# Fitting a nanobody to the helices and strand of a putative quinol monooxygenase

This site, on a putative quinol monooxygenase from Streptosporangiales, poses a mixed chemical problem. Leucines and valine from helices and a neighboring strand lie among charged side chains and exposed backbone, so a binder must cover nonpolar surface while satisfying the polar groups around it. All structures and binding outcomes here are computed predictions, not measurements.

Target sequence: MLIVIGTGRPLPERREEFLRAAQAMAEATRGDAGCLSYGFLGSIDDDTVVSLEVWTDRAALDAHLEHPHTRDFLSHAARLTDGTSDLAVYDAHRTDHPAQSADAG

Starting nanobody: QVQLVESGGGLVQAGGSLRLSCAASGSISDFNILGWYRQAPGKQRELVAAIIMDVVIIYADSVKGRFTLSRDNAKNTVYLQMNSLKPEDTAVYYCNVSRGRQYWGQGTQVTVSS

Computed backbone of the complex, before any changes:
Amino acid sequence: MLIVIGTGRPLPERREEFLRAAQAMAEATRGDAGCLSYGFLGSIDDDTVVSLEVWTDRAALDAHLEHPHTRDFLSHAARLTDGTSDLAVYDAHRTDHPAQSADAG
Amino acid sequence: QVQLVESGGGLVQAGGSLRLSCAASGSISDFNILGWYRQAPGKQRELVAAIIMDVVIIYADSVKGRFTLSRDNAKNTVYLQMNSLKPEDTAVYYCNVSRGRQYWGQGTQVTVSS
């Protein structure tokens, strides 16, 4: 199971447009195979917008990255931010669920 | 900590080509985003091209078909091949890599004369 955290800072004058595009992206992405959770969050401390994503495996994440709605969003969002962005990927399992990763073996 | 050093910038006539290189002081195979940004005087820094998760390459609309992003993991180097250059491509070009945080080079000037 993968957790993906993305960050970006929309230009102040383009923030509303960015948030609409992000909402449409999240709605589309929840239909992607292997998407367990997908959403955007606003930072309390600054103008940063954060994506929080949970994927079943790397193959699901890779397929999502190649999907037309993902490629379109990434290109559009790049024009709406100040050029700062980050992506972090974590291999994870829920600690309140015993032995979940062992079943994949 | 990773240091990035850009090279290959310079003055070129419109229609010409340049190849930018970004040499990293450490392994680039560990970064989730590798790319180039540019900033023209008085403008916001904008994405030019990025490799995401080694799966997809995205390009700004203004450079599609003219620029090619690539990497050589053995040399820890990211490349930007820039063909059919236009005066509008004039900017400082910055190498960027990220994995939980961003690392930036100092930039290399590209000037395209008409």

Numbering runs sequentially along each chain, without an antibody scheme. Substitutions are always in the binder, and the residues they contact belong to the target. Initially, CDR2 lies against the helices and reaches the strand, CDR1 and CDR3 meet the target around D86, and framework residues line the periphery. Each round modifies the current lead, the best design so far, and is judged against it.

## Round 1: I52G/V56G

In CDR2, I52 grazes target L65, L74 and L87, while V56 rests against R71. The pair is predicted to make the nanobody bind worse. No reliable complex emerges, perhaps because two glycines remove nonpolar surface and loosen the loop.

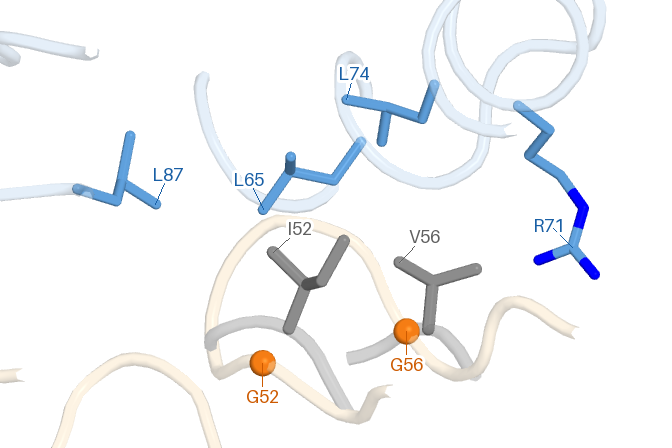
V56G and I52G, overlaid on the earlier pose near target L65, R71, L74 and L87, with old side chains gray, new ones orange and target residues blue. Only one of the repeated predictions is pictured each time, with dashes for its possible hydrogen bonds; some don't hold up in repeat predictions, and the text doesn't count them.

## Round 2: I28L

I28, in CDR1, has no lasting contact with the target. The substitution is modelled as binding-neutral and is not kept. Leucine stays equally uninvolved, as suits an exchange of isomers away from the interface.

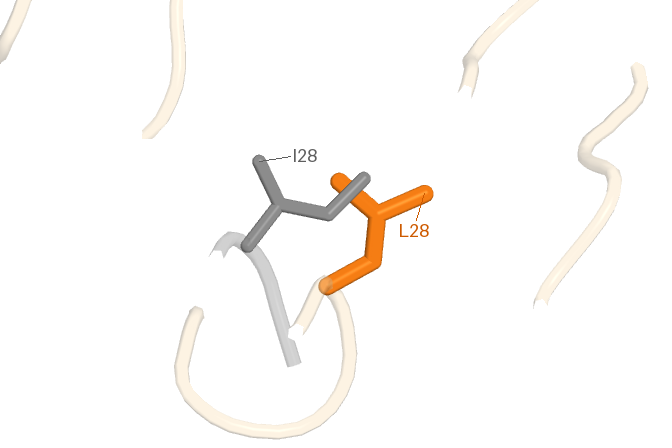
I28L, with no target residue close enough to draw.

## Round 3: V56P/G100S

V56 leans on target R71, and the backbone of G100 in CDR3 hydrogen-bonds to D86. In silico, the pair should lower affinity. The binding mode becomes uncertain. Both substitutions restrict backbone geometry, and either could be responsible.

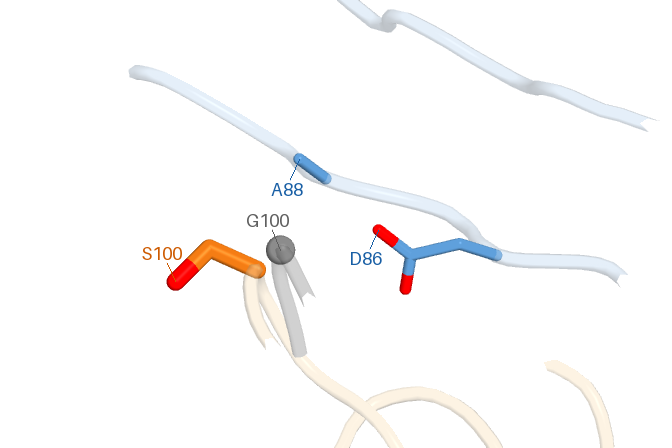
G100S, overlaid on the earlier pose near target D86 and A88.

## Round 4: I33F

I33 in CDR1 sits against strand residues D86 and L87. With phenylalanine there, predicted binding drops. The model finds no dependable placement, suggesting that an aromatic ring fits this patch less well than isoleucine.

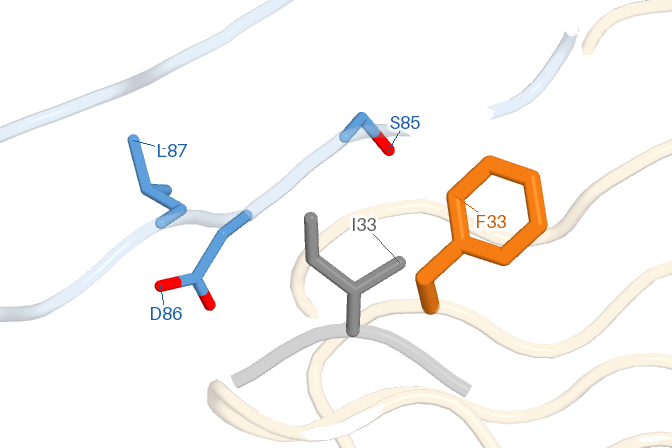
I33F beside target S85, D86 and L87.

## Round 5: M53L/Q102P

M53 in CDR2 contacts target R58, L65, L87 and V89, and its backbone hydrogen-bonds to R58. Q102 in CDR3 touches T84 and bonds to the S85 backbone. Together the substitutions are predicted to make the nanobody bind better, and both enter the current lead.

L53 retains the hydrogen bond and the three nonpolar partners, while P102 only brushes S85. Leucine may fill the hydrophobic patch with less flexibility than methionine, and proline may stiffen CDR3, but their contributions are not separated.

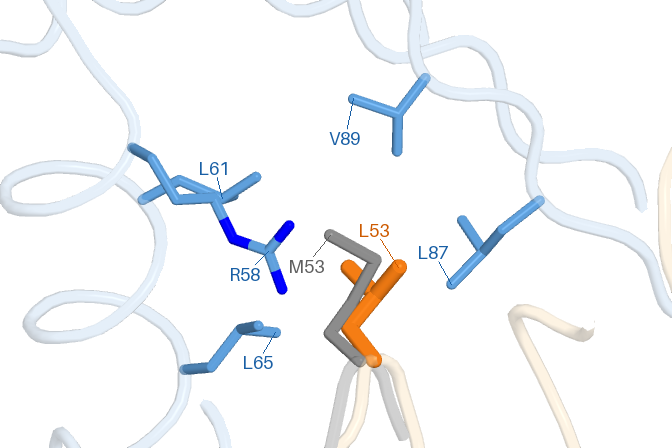
M53L among target R58, L61, L65, L87 and V89.

## Round 6: V55I/P102Q

V55 in CDR2 lies on helical residues D62, L65 and E66, and P102 skims S85. This pair is expected to hinder binding. I55 keeps the same partners and Q102 regains its bond to S85, while binder V56 gains L65 and binder N32 loses its packing against L87. Restoring a hydrogen bond does not guarantee a better complex.

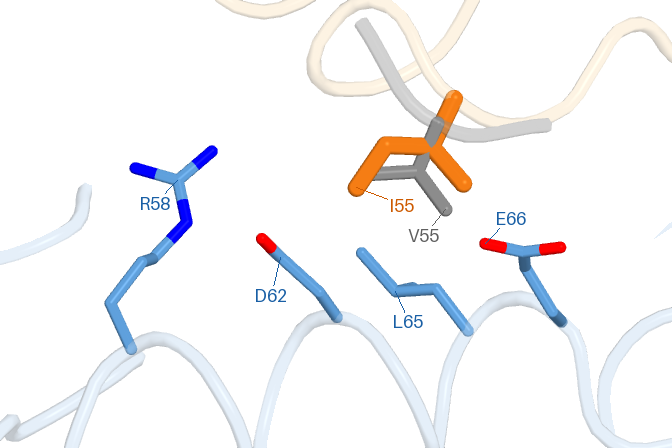
V55I near target R58, D62, L65 and E66.

## Round 7: V55R/R101N

V55 faces the acidic D62 and E66 along with L65, and the backbone of R101 in CDR3 bonds to D86. In silico, the pair should leave affinity about unchanged, so the current lead stands. R55 forms salt bridges with both acids, but N101 loses the bond to D86. Gain and loss may cancel, or the salt bridges may barely repay the cost of displacing water.

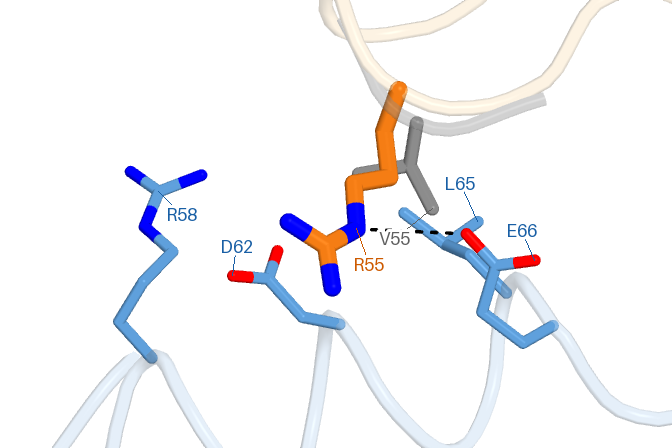
V55R near target R58, D62, L65 and E66.

## Round 8: I33E/R101T

I33 covers target D86 and L87, and R101 supplies a backbone bond to D86. Predicted binding drops sharply, with no credible arrangement of the complex. Glutamate would put negative charge beside an aspartate and a leucine, a plausible cause, though threonine may contribute.

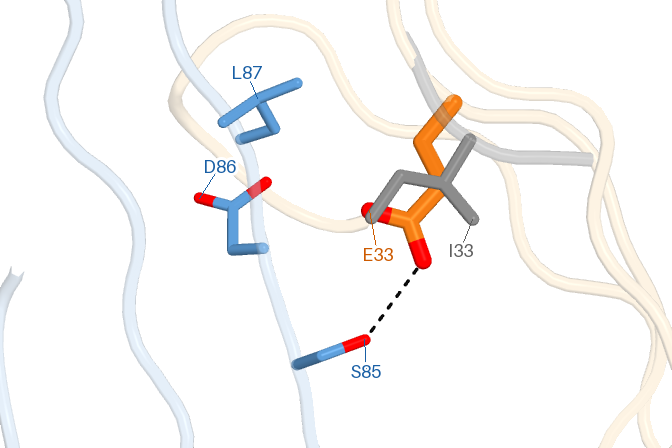
I33E beside target S85, D86 and L87.

## Round 9: I57Y/I58F

In CDR2, I57 lightly touches target R71, and I58 rests on L74. The pair is predicted to make the nanobody bind far worse. Its position cannot be assigned with confidence; two adjacent rings may be too bulky against this helix.

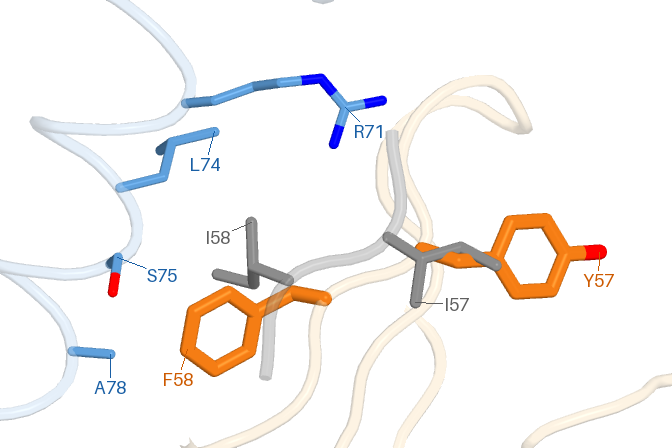
I58F and I57Y near target R71, L74, S75 and A78.

## Round 10: V55I/S98I

V55 contacts target D62, L65 and E66, while S98 in CDR3 hydrogen-bonds to D86. These substitutions are expected to hinder binding severely. No trustworthy complex results. Isoleucine lacks the serine hydroxyl and may deprive D86 of a partner, although V55I is also present.

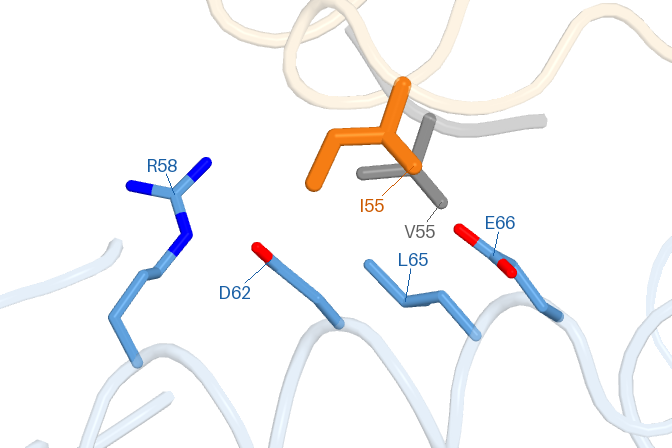
V55I near target R58, D62, L65 and E66.

## Round 11: I28L/I52Y

I28 remains clear of the target, and I52 now lies against L74. In silico, the pair should raise affinity, and both substitutions join the current lead.

Y52 keeps the L74 contact, and binder I58 gains R71 and S75. Because I28L alone was neutral earlier, tyrosine is the likelier contributor. Its broad ring may seat CDR2 more fully against the helix.

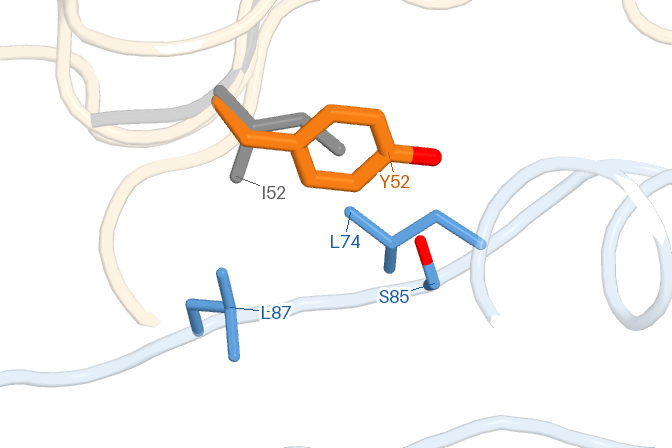
I52Y near target L74, S85 and L87.

## Round 12: I33T/S98R

I33 contacts target D86 and L87, and S98 both touches and hydrogen-bonds to D86. Predicted binding falls steeply. T33 scarcely reaches the strand, and R98 trades the D86 bond for bonds to S85. Binder N32 and L53 also lose packing against L87 and L61, respectively, suggesting a looser nonpolar seam.

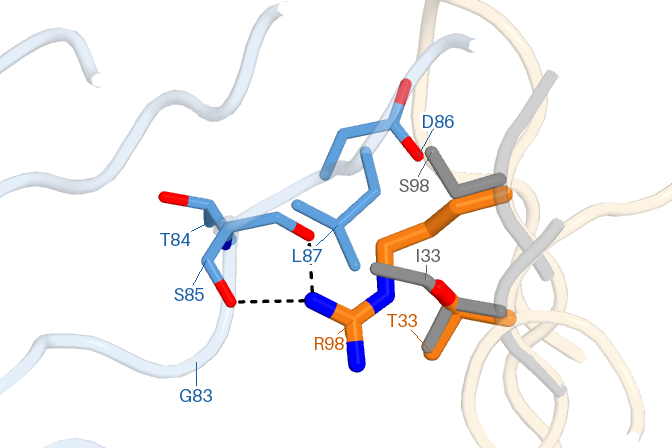
S98R and I33T along target G83, T84, S85, D86 and L87.

## Round 13: V55I/G100A

V55 rests on target D62, L65 and E66, and the G100 backbone bonds to D86. The pair is predicted to make the nanobody bind worse. All these contacts survive, and binder V56 even gains L65 and E66, so the contacts do not explain the decline.

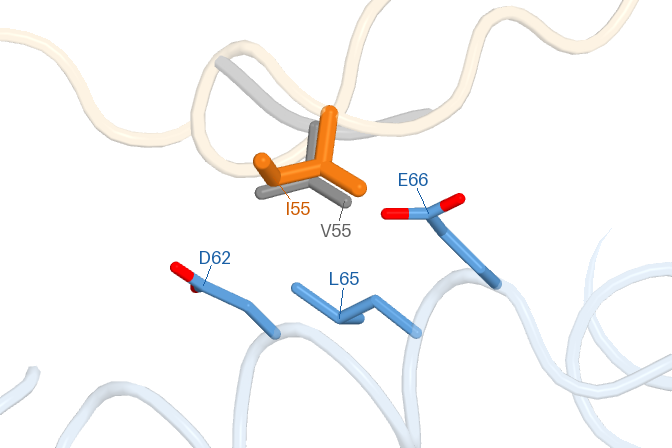
V55I near target D62, L65 and E66.

## Round 14: Y52D/V56I

Y52 covers target L74, and V56 meets R71. The combination is expected to hinder binding greatly. The model cannot settle on a placement. Replacing a ring with a carboxylate beside leucine is the more obvious mismatch, but V56I is not tested separately.

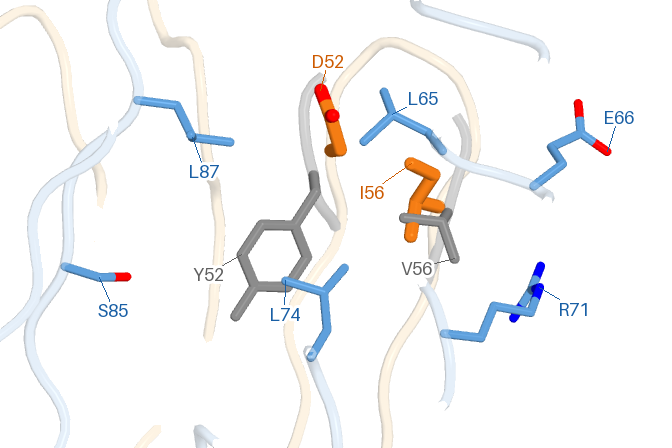
V56I and Y52D, overlaid on the earlier pose near target L65, E66, R71, L74, S85 and L87.

## Round 15: G100H

G100 engages target D86 through its backbone. In silico, histidine should not appreciably alter affinity, and it is not adopted. The bond persists, so glycine appears dispensable here. This tolerance casts suspicion on the partner substitutions in rounds 3 and 13, V56P and V55I.

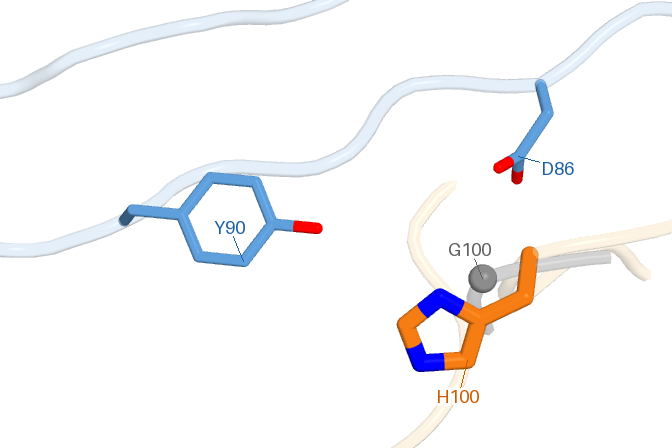
G100H near target D86 and Y90.

## Round 16: V55P/S98R

V55 spans target D62, L65 and E66, and S98 bonds to D86. Predicted binding drops. P55 retains only a glancing contact with E66, while R98 turns to G83 and S85. Binder N32 gains a bond to D86, but binder I33 loses L87 and L53 loses L61. The new polar contacts apparently fail to compensate for lost packing.

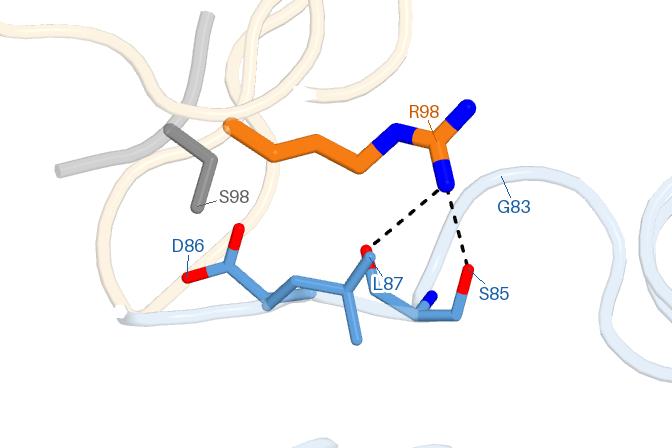
S98R near target G83, S85, D86 and L87.

## Round 17: L53G/S98N

L53 nestles among target L61, L65, L87 and V89 with its backbone bonded to R58, and S98 bonds to D86. The pair is predicted to make the nanobody bind much worse. No convincing complex forms. Glycine would leave the hydrophobic patch unfilled, though asparagine may also disturb the D86 bond.

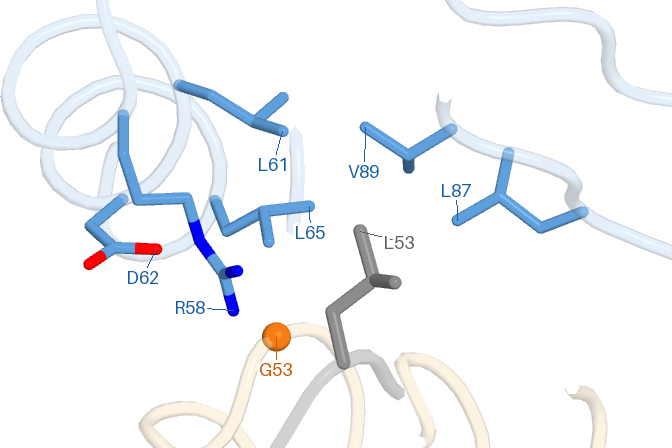
L53G among target R58, L61, D62, L65, L87 and V89.

## Round 18: I33T

I33 lies across target D86 and L87. Threonine is expected to hinder binding severely. It only grazes S85, D86 and L87, presumably being too small and polar to cover them. This substitution alone could therefore account for the loss in round 12.

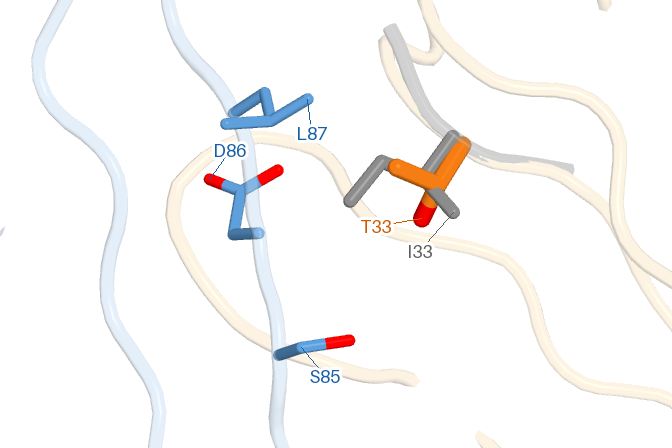
I33T beside target S85, D86 and L87.

## Round 19: D30G

D30 in CDR1 makes no persistent target contact. In silico, glycine should raise affinity, and it is carried forward. G30 has no steady partner either, so direct contacts offer no explanation. Glycine may ease the loop's conformation, or removing a negative charge may suit the acidic groups at this site.

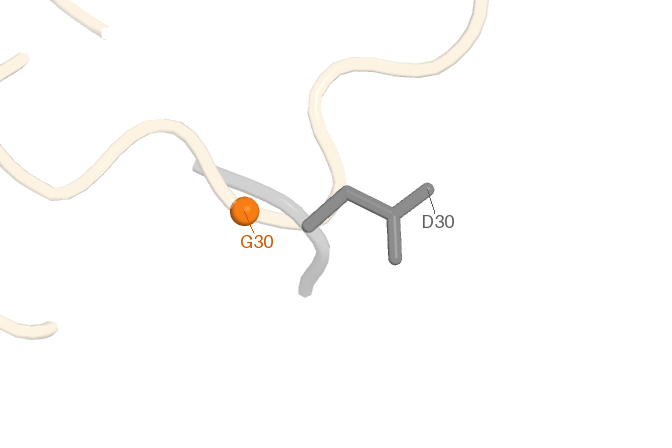
D30G, with no target residue close enough to draw.

## The resulting design

The best design carries I28L/D30G/I52Y/M53L/Q102P. It is predicted to bind far better than the starting nanobody, with a confidently modelled interface.

Final sequence: QVQLVESGGGLVQAGGSLRLSCAASGSLSGFNILGWYRQAPGKQRELVAAIYLDVVIIYADSVKGRFTLSRDNAKNTVYLQMNSLKPEDTAVYYCNVSRGRPYWGQGTQVTVSS

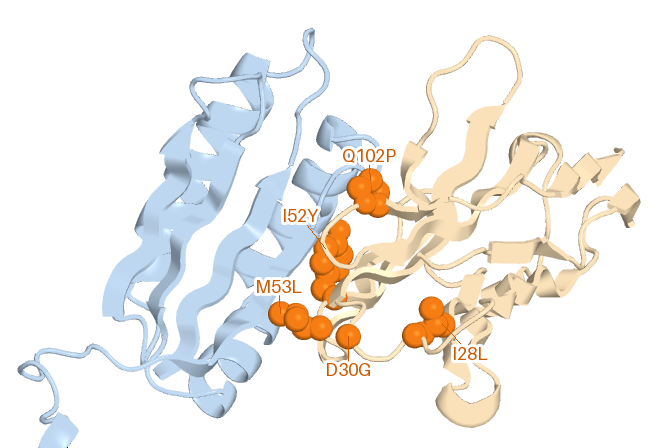
The final complex, with the target pale blue, the binder pale orange and side chains that differ from the start shown as orange spheres.

## What this target wants

The predictions favor fitted nonpolar side chains at the center. Binder I33 covers target S85 to L87, L53 meets L65, L87 and V89, and Y52 and I58 share L74. Binder V55 and V56 complete the packing against the helices.

Polar recognition centers on the strand. Binder N32 bonds to the L87 backbone, while S98 and the backbone at position 100 bond to D86. A small hydroxyl side chain appears to suit position 98, although every replacement came with another substitution. Framework Y37, Q44, R45, L47 and W104 line the rim, including a salt bridge from binder R45 to target D82, but are never varied.

Away from the contacts, the predictions favor glycine over aspartate at binder position 30. They most directly disfavor phenylalanine or threonine at 33. Paired substitutions also argue against glycine or aspartate at 52, glycine at 53, isoleucine or proline at 55, replacing V56, and rings at both 57 and 58. Added salt bridges and hydrogen bonds bring no evident predicted gain here, so preserving the nonpolar fit comes first.